Mutating a minibinder against an ArsC family reductase

The target is an ArsC family reductase from Pseudomonadota.

Target sequence: MTVLLYGIPNCDTVKKARTWLDANGVAYTFHDFKKQGVDEAMLRGWLKHVPLATLLNRKGTTWRTLSDADKARAEQEAGAIALMQQSPSLIKRPVLAHDGKVMVGFSADQYAGQF

Starting binder sequence: QYYLYIMKQLYYMVMYYRRQENRYRRLLRRYGGGNQYILRQYRRIIRILRRLIKLIQLYDDRYGDEIEEEDLFQ

Co-folded model of the target and the binder:
Amino acid sequence: MTVLLYGIPNCDTVKKARTWLDANGVAYTFHDFKKQGVDEAMLRGWLKHVPLATLLNRKGTTWRTLSDADKARAEQEAGAIALMQQSPSLIKRPVLAHDGKVMVGFSADQYAGQF
Amino acid sequence: QYYLYIMKQLYYMVMYYRRQENRYRRLLRRYGGGNQYILRQYRRIIRILRRLIKLIQLYDDRYGDEIEEEDLFQ
Repeated sequence: MTVLLYGIPNCDTVKKARTWLDANGVAYTFHDFKKQGVDEAMLRGWLKHVPLATLLNRKGTTWRTLSDADKARAEQEAGAIALMQQSPSLIKRPVLAHDGKVMVGFSADQYAGQF
Repeated sequence: QYYLYIMKQLYYMVMYYRRQENRYRRLLRRYGGGNQYILRQYRRIIRILRRLIKLIQLYDDRYGDEIEEEDLFQ
């Protein structure tokens, strides 16, 4: 089964996830949001498995500094998708896709339960 | 936690410049686009906001998943 890990390689949480996978002998393919981009099909695929509230980071400073117009756009899924494509910083990371399941964020316990 | 301090400073700078953006937008509506001083200040404010927001994104890229609201706005 292919393990797909998505994120920003400089992100401390993504580094923790990659370190865990390496230490536990789990082979994976990494997708770099910044270099490879974030397409609509990718985001819509994840949203079939997790709610928008789980995927969209509304707690961070990037969200808090958005204009009121941009925040209003995110009330609709299509607007939120556009914002996440424009600003991958708004995507909670890492995203792990494995065996038909999608996990957002990193927890050693959750990863250990998956593998 | 120097990055939390930096993030907080960037946030307040953005809030300041968004207030200035609103101020100059109102002035542009009142006096029209013919006032070159007002137009130049508005454009400068937009450039500053773009740069500040990019800096915030760089910090969020690295630390954003680990920052909680209470960490930033205590």

All structures and effects here are computed predictions, and none has been confirmed by experiment.

As a result of Arg18→Val and Phe73→Leu in the binder, predicted affinity decreases relative to the starting design, which serves as the reference until a mutant improves on it. Arg18, in helix 1, hydrogen-bonds to the backbone of target Thr65 and rests against target Ser67, while Phe73, in helix 3, lies on target Arg64. The mutant cannot be placed reliably. Valine's inability to make that hydrogen bond may matter, but either mutation could be responsible.

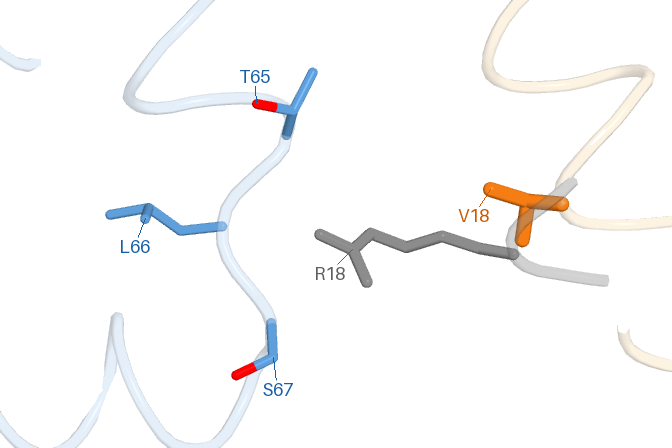
Arg18→Val beside target Thr65, Leu66 and Ser67, with the old side chain gray, the new one orange and target residues blue. These views use one predicted model apiece and draw its polar contacts as dashes; a bond that most other predictions lack is treated as absent in the text.

The Tyr11→Asn, Gly64→Ser mutant is predicted to bind less avidly than the reference. Tyr11, in helix 1, covers target Thr61, Arg64 and Thr65, and Gly64, in helix 2, grazes target Asn57 and Arg93. The new binding mode is uncertain, so loss of the ring's broad surface and crowding by serine are only possible explanations.

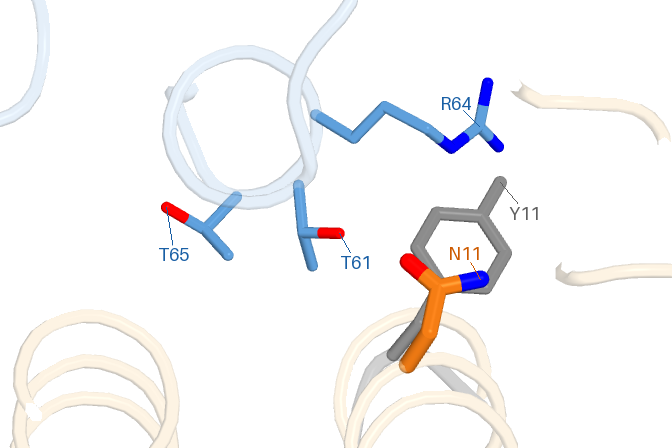
Tyr11→Asn beside target Thr61, Arg64 and Thr65.

In silico, Tyr11→Asp with Arg62→Leu should lower affinity. Arg62, in helix 2, holds target Asp12 through a salt bridge and a hydrogen bond between backbones. No dependable complex emerges for the mutant. Leucine cannot pair with an acid, and Tyr11 again loses its ring, but the two effects cannot be separated.

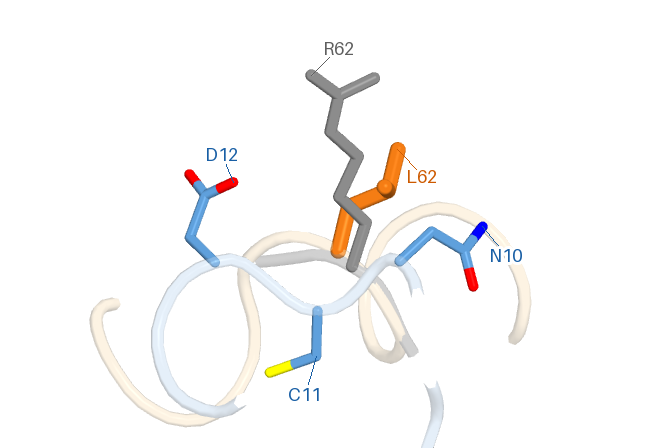
Arg62→Leu beside target Asn10, Cys11 and Asp12.

Note on Arg25→Leu with Ile46→Gln: predicted binding stays about put. These positions, in helices 1 and 2, make no lasting contact with the target before or after, which probably explains their tolerance. Neither mutation is kept.

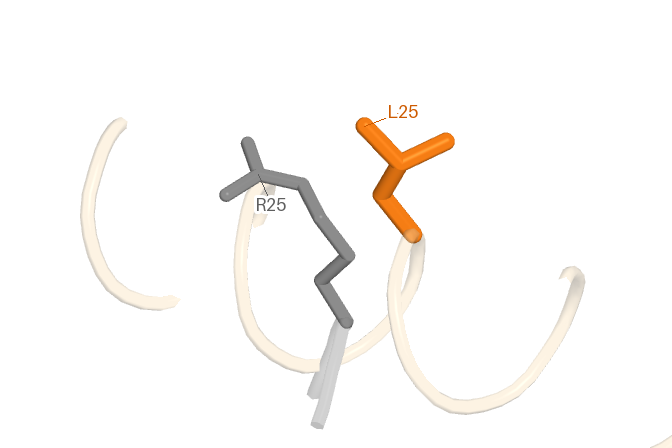
Arg25→Leu, with no target residue near enough to draw.

With Leu72→Asn, in helix 3, modelled affinity holds. A glancing contact with target Thr61 gives way to one with target Arg64. The backbone of binder Asp71 gains a hydrogen bond to that arginine, while binder Glu69 loses its packing and salt bridge there and binder Tyr11 leaves target Thr61. These changes may offset one another, and the reference stays.

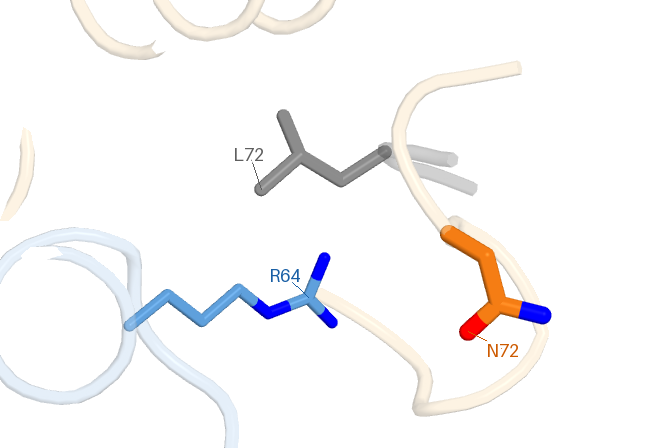
Leu72→Asn near target Arg64, with the old binder laid onto the new pose.

The Val14→Gln, Glu69→Trp mutant is expected to bind much as the reference does. In helix 1, glutamine only brushes target Thr65, where valine packed. In helix 3, tryptophan gives up the salt bridge to target Arg64 but lies against it and target Thr61, and bonds backbone to backbone with target Lys59. Binder Glu68 also meets that lysine, while binder Met15 and Phe73 lose their packing. The trade appears even and is not carried forward.

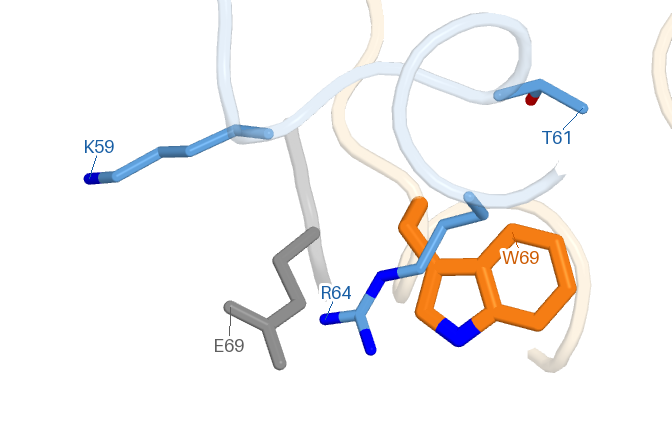
Glu69→Trp beside target Lys59, Thr61 and Arg64.

In silico, Arg62→Lys should leave affinity about unchanged. Lysine preserves the salt bridge and backbone bond to target Asp12, remains near the like charge of target Lys15, and adds contact with target Asn10. Either positive side chain seems to serve, and the reference keeps arginine.

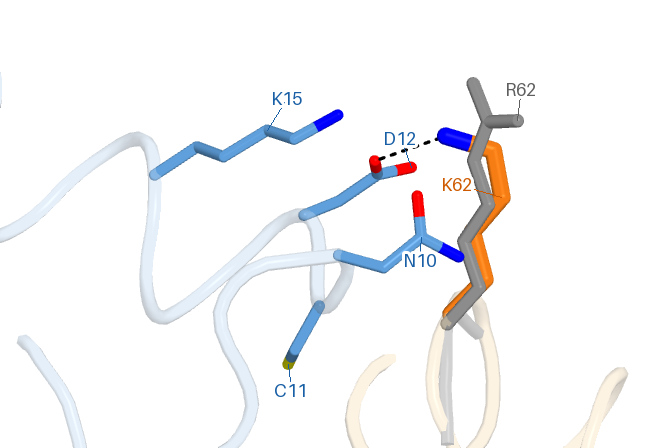
Arg62→Lys beside target Asn10, Cys11, Asp12 and Lys15.

Note on Glu66→Asn, in helix 2: computed binding stays level. Glutamate pairs with target Lys16 but sits close to the negative target Asp12. Asparagine merely skims target Asp12 and Thr13, and binder Met7 comes off target Thr61. Removing an attraction and a repulsion together may cancel out. The starting design remains the reference.

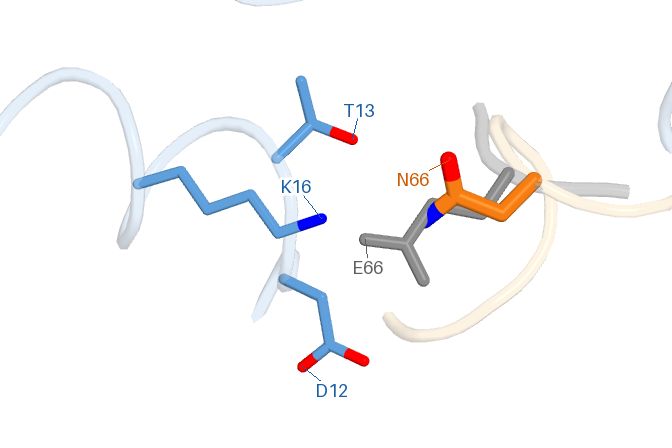
Glu66→Asn beside target Asp12, Thr13 and Lys16.

As a result of Ile56→Leu and Asp61→Tyr, both in helix 2, predicted affinity decreases. Ile56 sits against target Thr61, Thr62 and Thr65. Asp61 touches target Ile8, forms a salt bridge with target Lys34, and hydrogen-bonds to target Ser89 and, through its own backbone, target Arg93. The mutant's placement is unresolved. A bulky neutral ring plausibly suits this polar site poorly, though leucine may contribute.

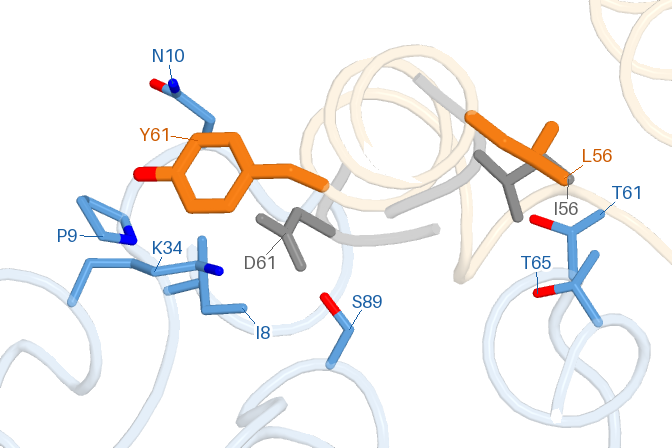
Asp61→Tyr and Ile56→Leu among target Ile8, Lys34, Thr61, Thr65 and Ser89.

The Ile56→Val mutant is predicted to bind more avidly than the reference. Valine stays against target Thr61 and Thr62 but no longer packs against target Thr65, and binder Met7 and Tyr11 lose their packing on target Thr61. These losses do not explain the gain, although a smaller β-branched side chain might let the helix settle better. This mutant becomes the reference.

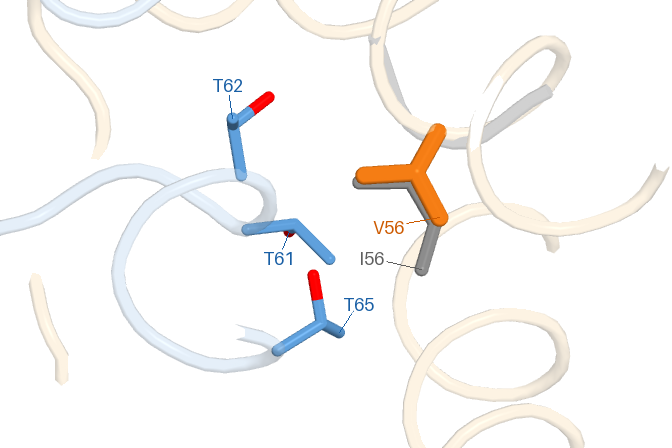
Ile56→Val beside target Thr61, Thr62 and Thr65.

In silico, Asp60→Ser, in helix 2, should lower affinity. Aspartate nestles against target Gly60, Thr61 and Thr62, hydrogen-bonding to both threonine backbones and the Thr62 side chain. Serine retains only that side-chain bond and the bond from its own backbone to target Arg93. Nearby packing shifts, and the links from binder Gln57 to target Ser87 and binder Glu68 to target Lys59 disappear. The carboxylate probably caps the start of a target helix better than a short hydroxyl can, so Asp60 stays.

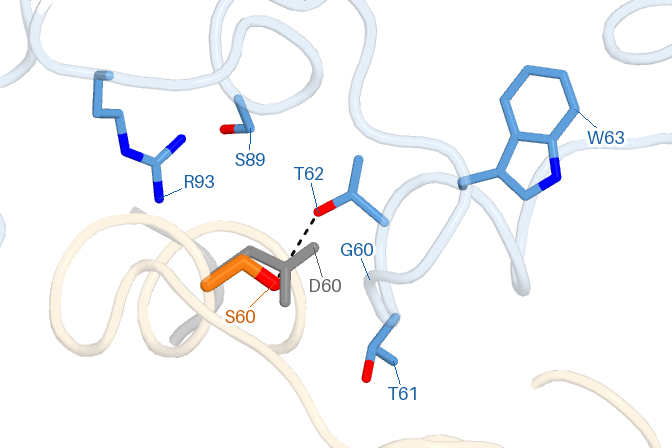
Asp60→Ser beside target Gly60, Thr61, Thr62 and Arg93.

Note on Met7→Tyr with Asp65→Trp: predicted binding goes down sharply. Met7, in helix 1, hardly reaches target Thr61, whereas Asp65, in helix 2, lies against target Arg93 and hydrogen-bonds to its backbone. No trustworthy arrangement is found for the mutant. Replacing a small acid with a large ring beside arginine is a likely cause, but the pair does not isolate it.

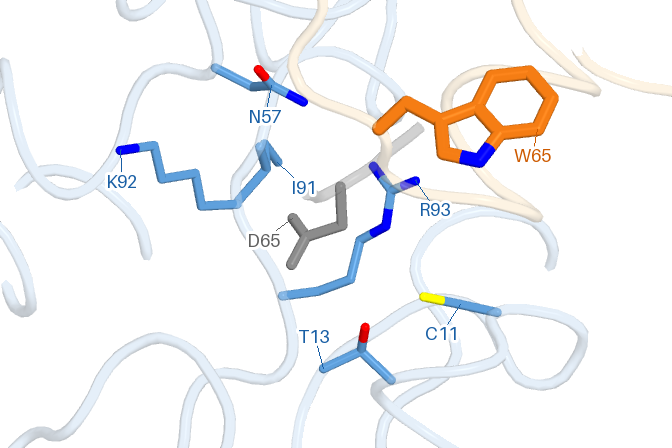
Asp65→Trp laid onto the earlier design's pose, near target Cys11, Thr13, Lys92 and Arg93.

As a result of Asp65→Glu, modelled affinity increases. Glutamate keeps the contacts with target Arg93, adds a salt bridge to it, and reaches target Cys11, Thr13 and Lys92. The extra methylene seems to carry the charge farther into this basic patch. That apparently outweighs lost contacts from binder Val56, Asp60 and Glu68 to target Thr62, Thr61 and Lys59, respectively. Glu65 joins Val56 in the reference.

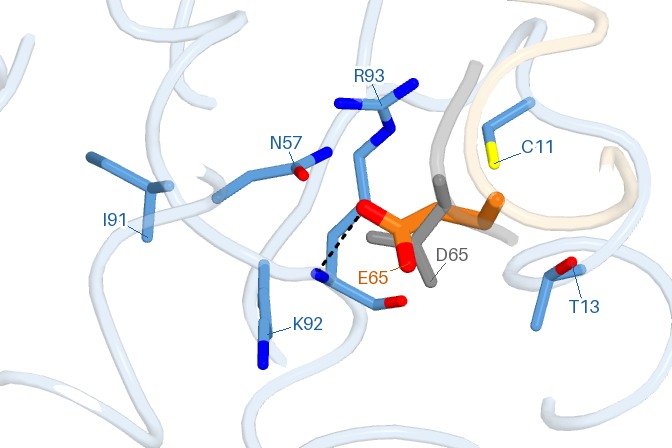
Asp65→Glu beside target Cys11, Thr13, Lys92 and Arg93.

The Gln57→Ile, Arg62→Lys mutant is expected to bind more avidly than the reference. Position 57, in helix 2, remains at the fringe of target Thr62 and Ser89, now grazing target Lys34 instead of Ser87. Lysine keeps arginine's contacts and adds packing against target Asp12. Its neutral result earlier points toward isoleucine or the combination, though the background has since changed. Both mutations are kept.

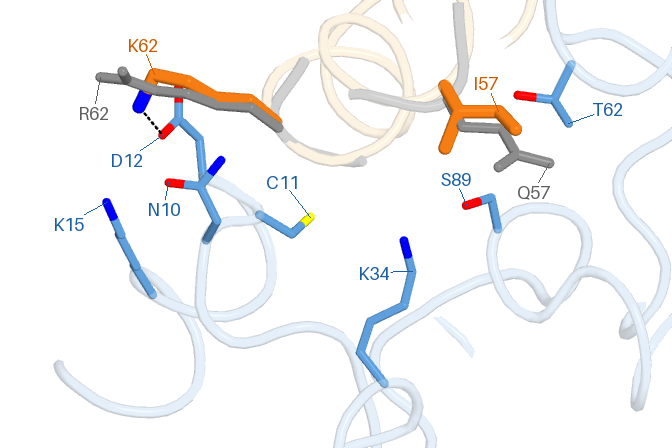
Arg62→Lys and Gln57→Ile among target Asn10, Asp12, Lys15, Lys34, Thr62 and Ser89.

In silico, Leu49→Ile with Ile53→Leu, both in helix 2, should raise affinity. Position 49 has no persistent target contact, and either residue at 53 only brushes target Thr65. The contacts offer no explanation, though packing within the binder may change. The pair enters the reference.

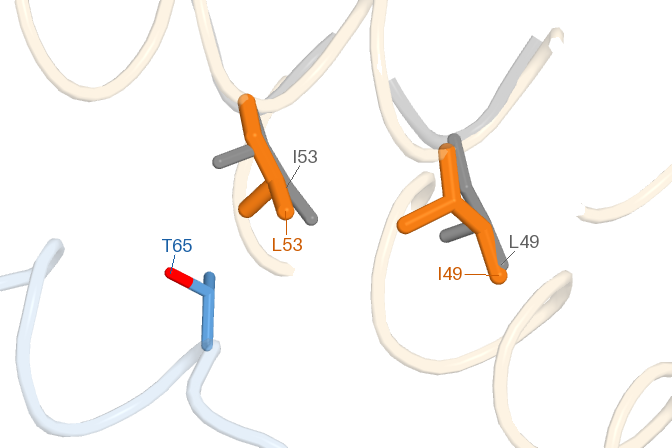
Ile53→Leu and Leu49→Ile, with target Thr65.

Note on Glu66→Lys: computed binding goes down. In this reference, glutamate hydrogen-bonds to the backbone and side chain of target Thr13 and pairs with target Lys16. Lysine instead forms a salt bridge with target Asp12. Since asparagine was tolerated earlier, the cost may come from placing a positive charge near target Lys16, or from losing hydrogen bonds the starting design lacked. Glu66 stays.

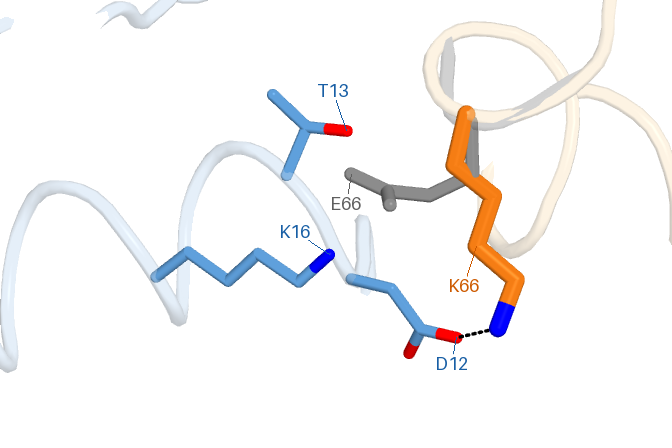
Glu66→Lys beside target Asp12, Thr13 and Lys16.

With Met13→Arg and Leu55→Arg, in helices 1 and 2, predicted affinity holds. Neither position engages the target consistently in either form, and binder Val56 loses a contact with target Thr65 at no evident cost. The mutations are not kept.

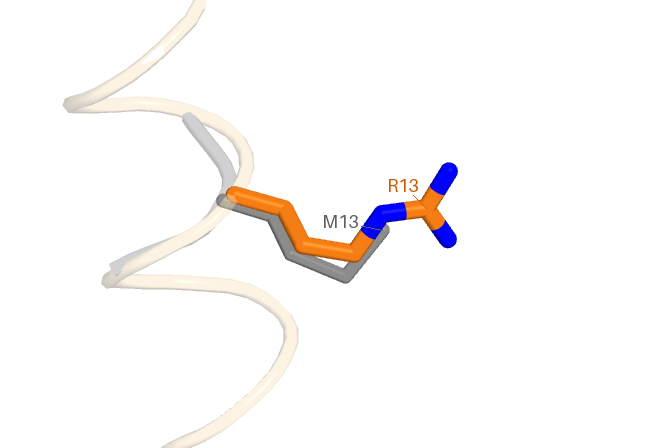
Met13→Arg, with no target residue near enough to draw.

The best design carries Leu49→Ile, Ile53→Leu, Ile56→Val, Gln57→Ile, Arg62→Lys and Asp65→Glu, all in helix 2. It is predicted to bind far better than the starting design, and its interface is modelled with confidence.

Final binder sequence: QYYLYIMKQLYYMVMYYRRQENRYRRLLRRYGGGNQYILRQYRRIIRIIRRLLKLVILYDDKYGEEIEEEDLFQ

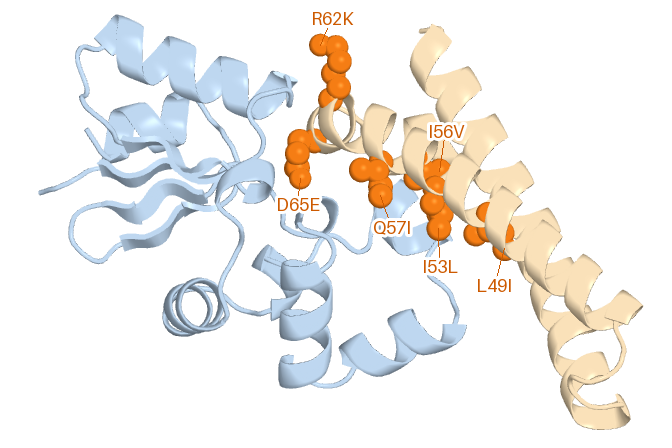
The final complex, with the target pale blue, the binder pale orange and side chains that differ from the start as orange spheres.

The predictions favor an interface carried by helix 2, with acids matched to the target's basic residues and backbone. Binder Asp60 bonds to target Thr62, Asp61 to target Lys34 and Ser89, and Glu66 to target Thr13 and Lys16. At position 65, glutamate is preferred over aspartate for the patch around target Arg93, although its salt bridge is absent from the final model. Position 62 suits a positive side chain facing target Asp12, and position 56 a compact valine against the target's threonines. Ile57 with Lys62, and Ile49 with Leu53, are supported as pairs.

Around this core, binder Tyr11, Val14, Met15, Arg18, Glu69, Leu72 and Phe73 cover the target's surface from Thr61 to Ser67, with some latitude at binder positions 14, 69 and 72. The predictions disfavor serine at 60 and lysine at 66. On the weaker evidence of double mutants, they also argue against large aromatics at 61 or 65, removing the charge at 62, and shrinking Tyr11, Arg18 or Phe73.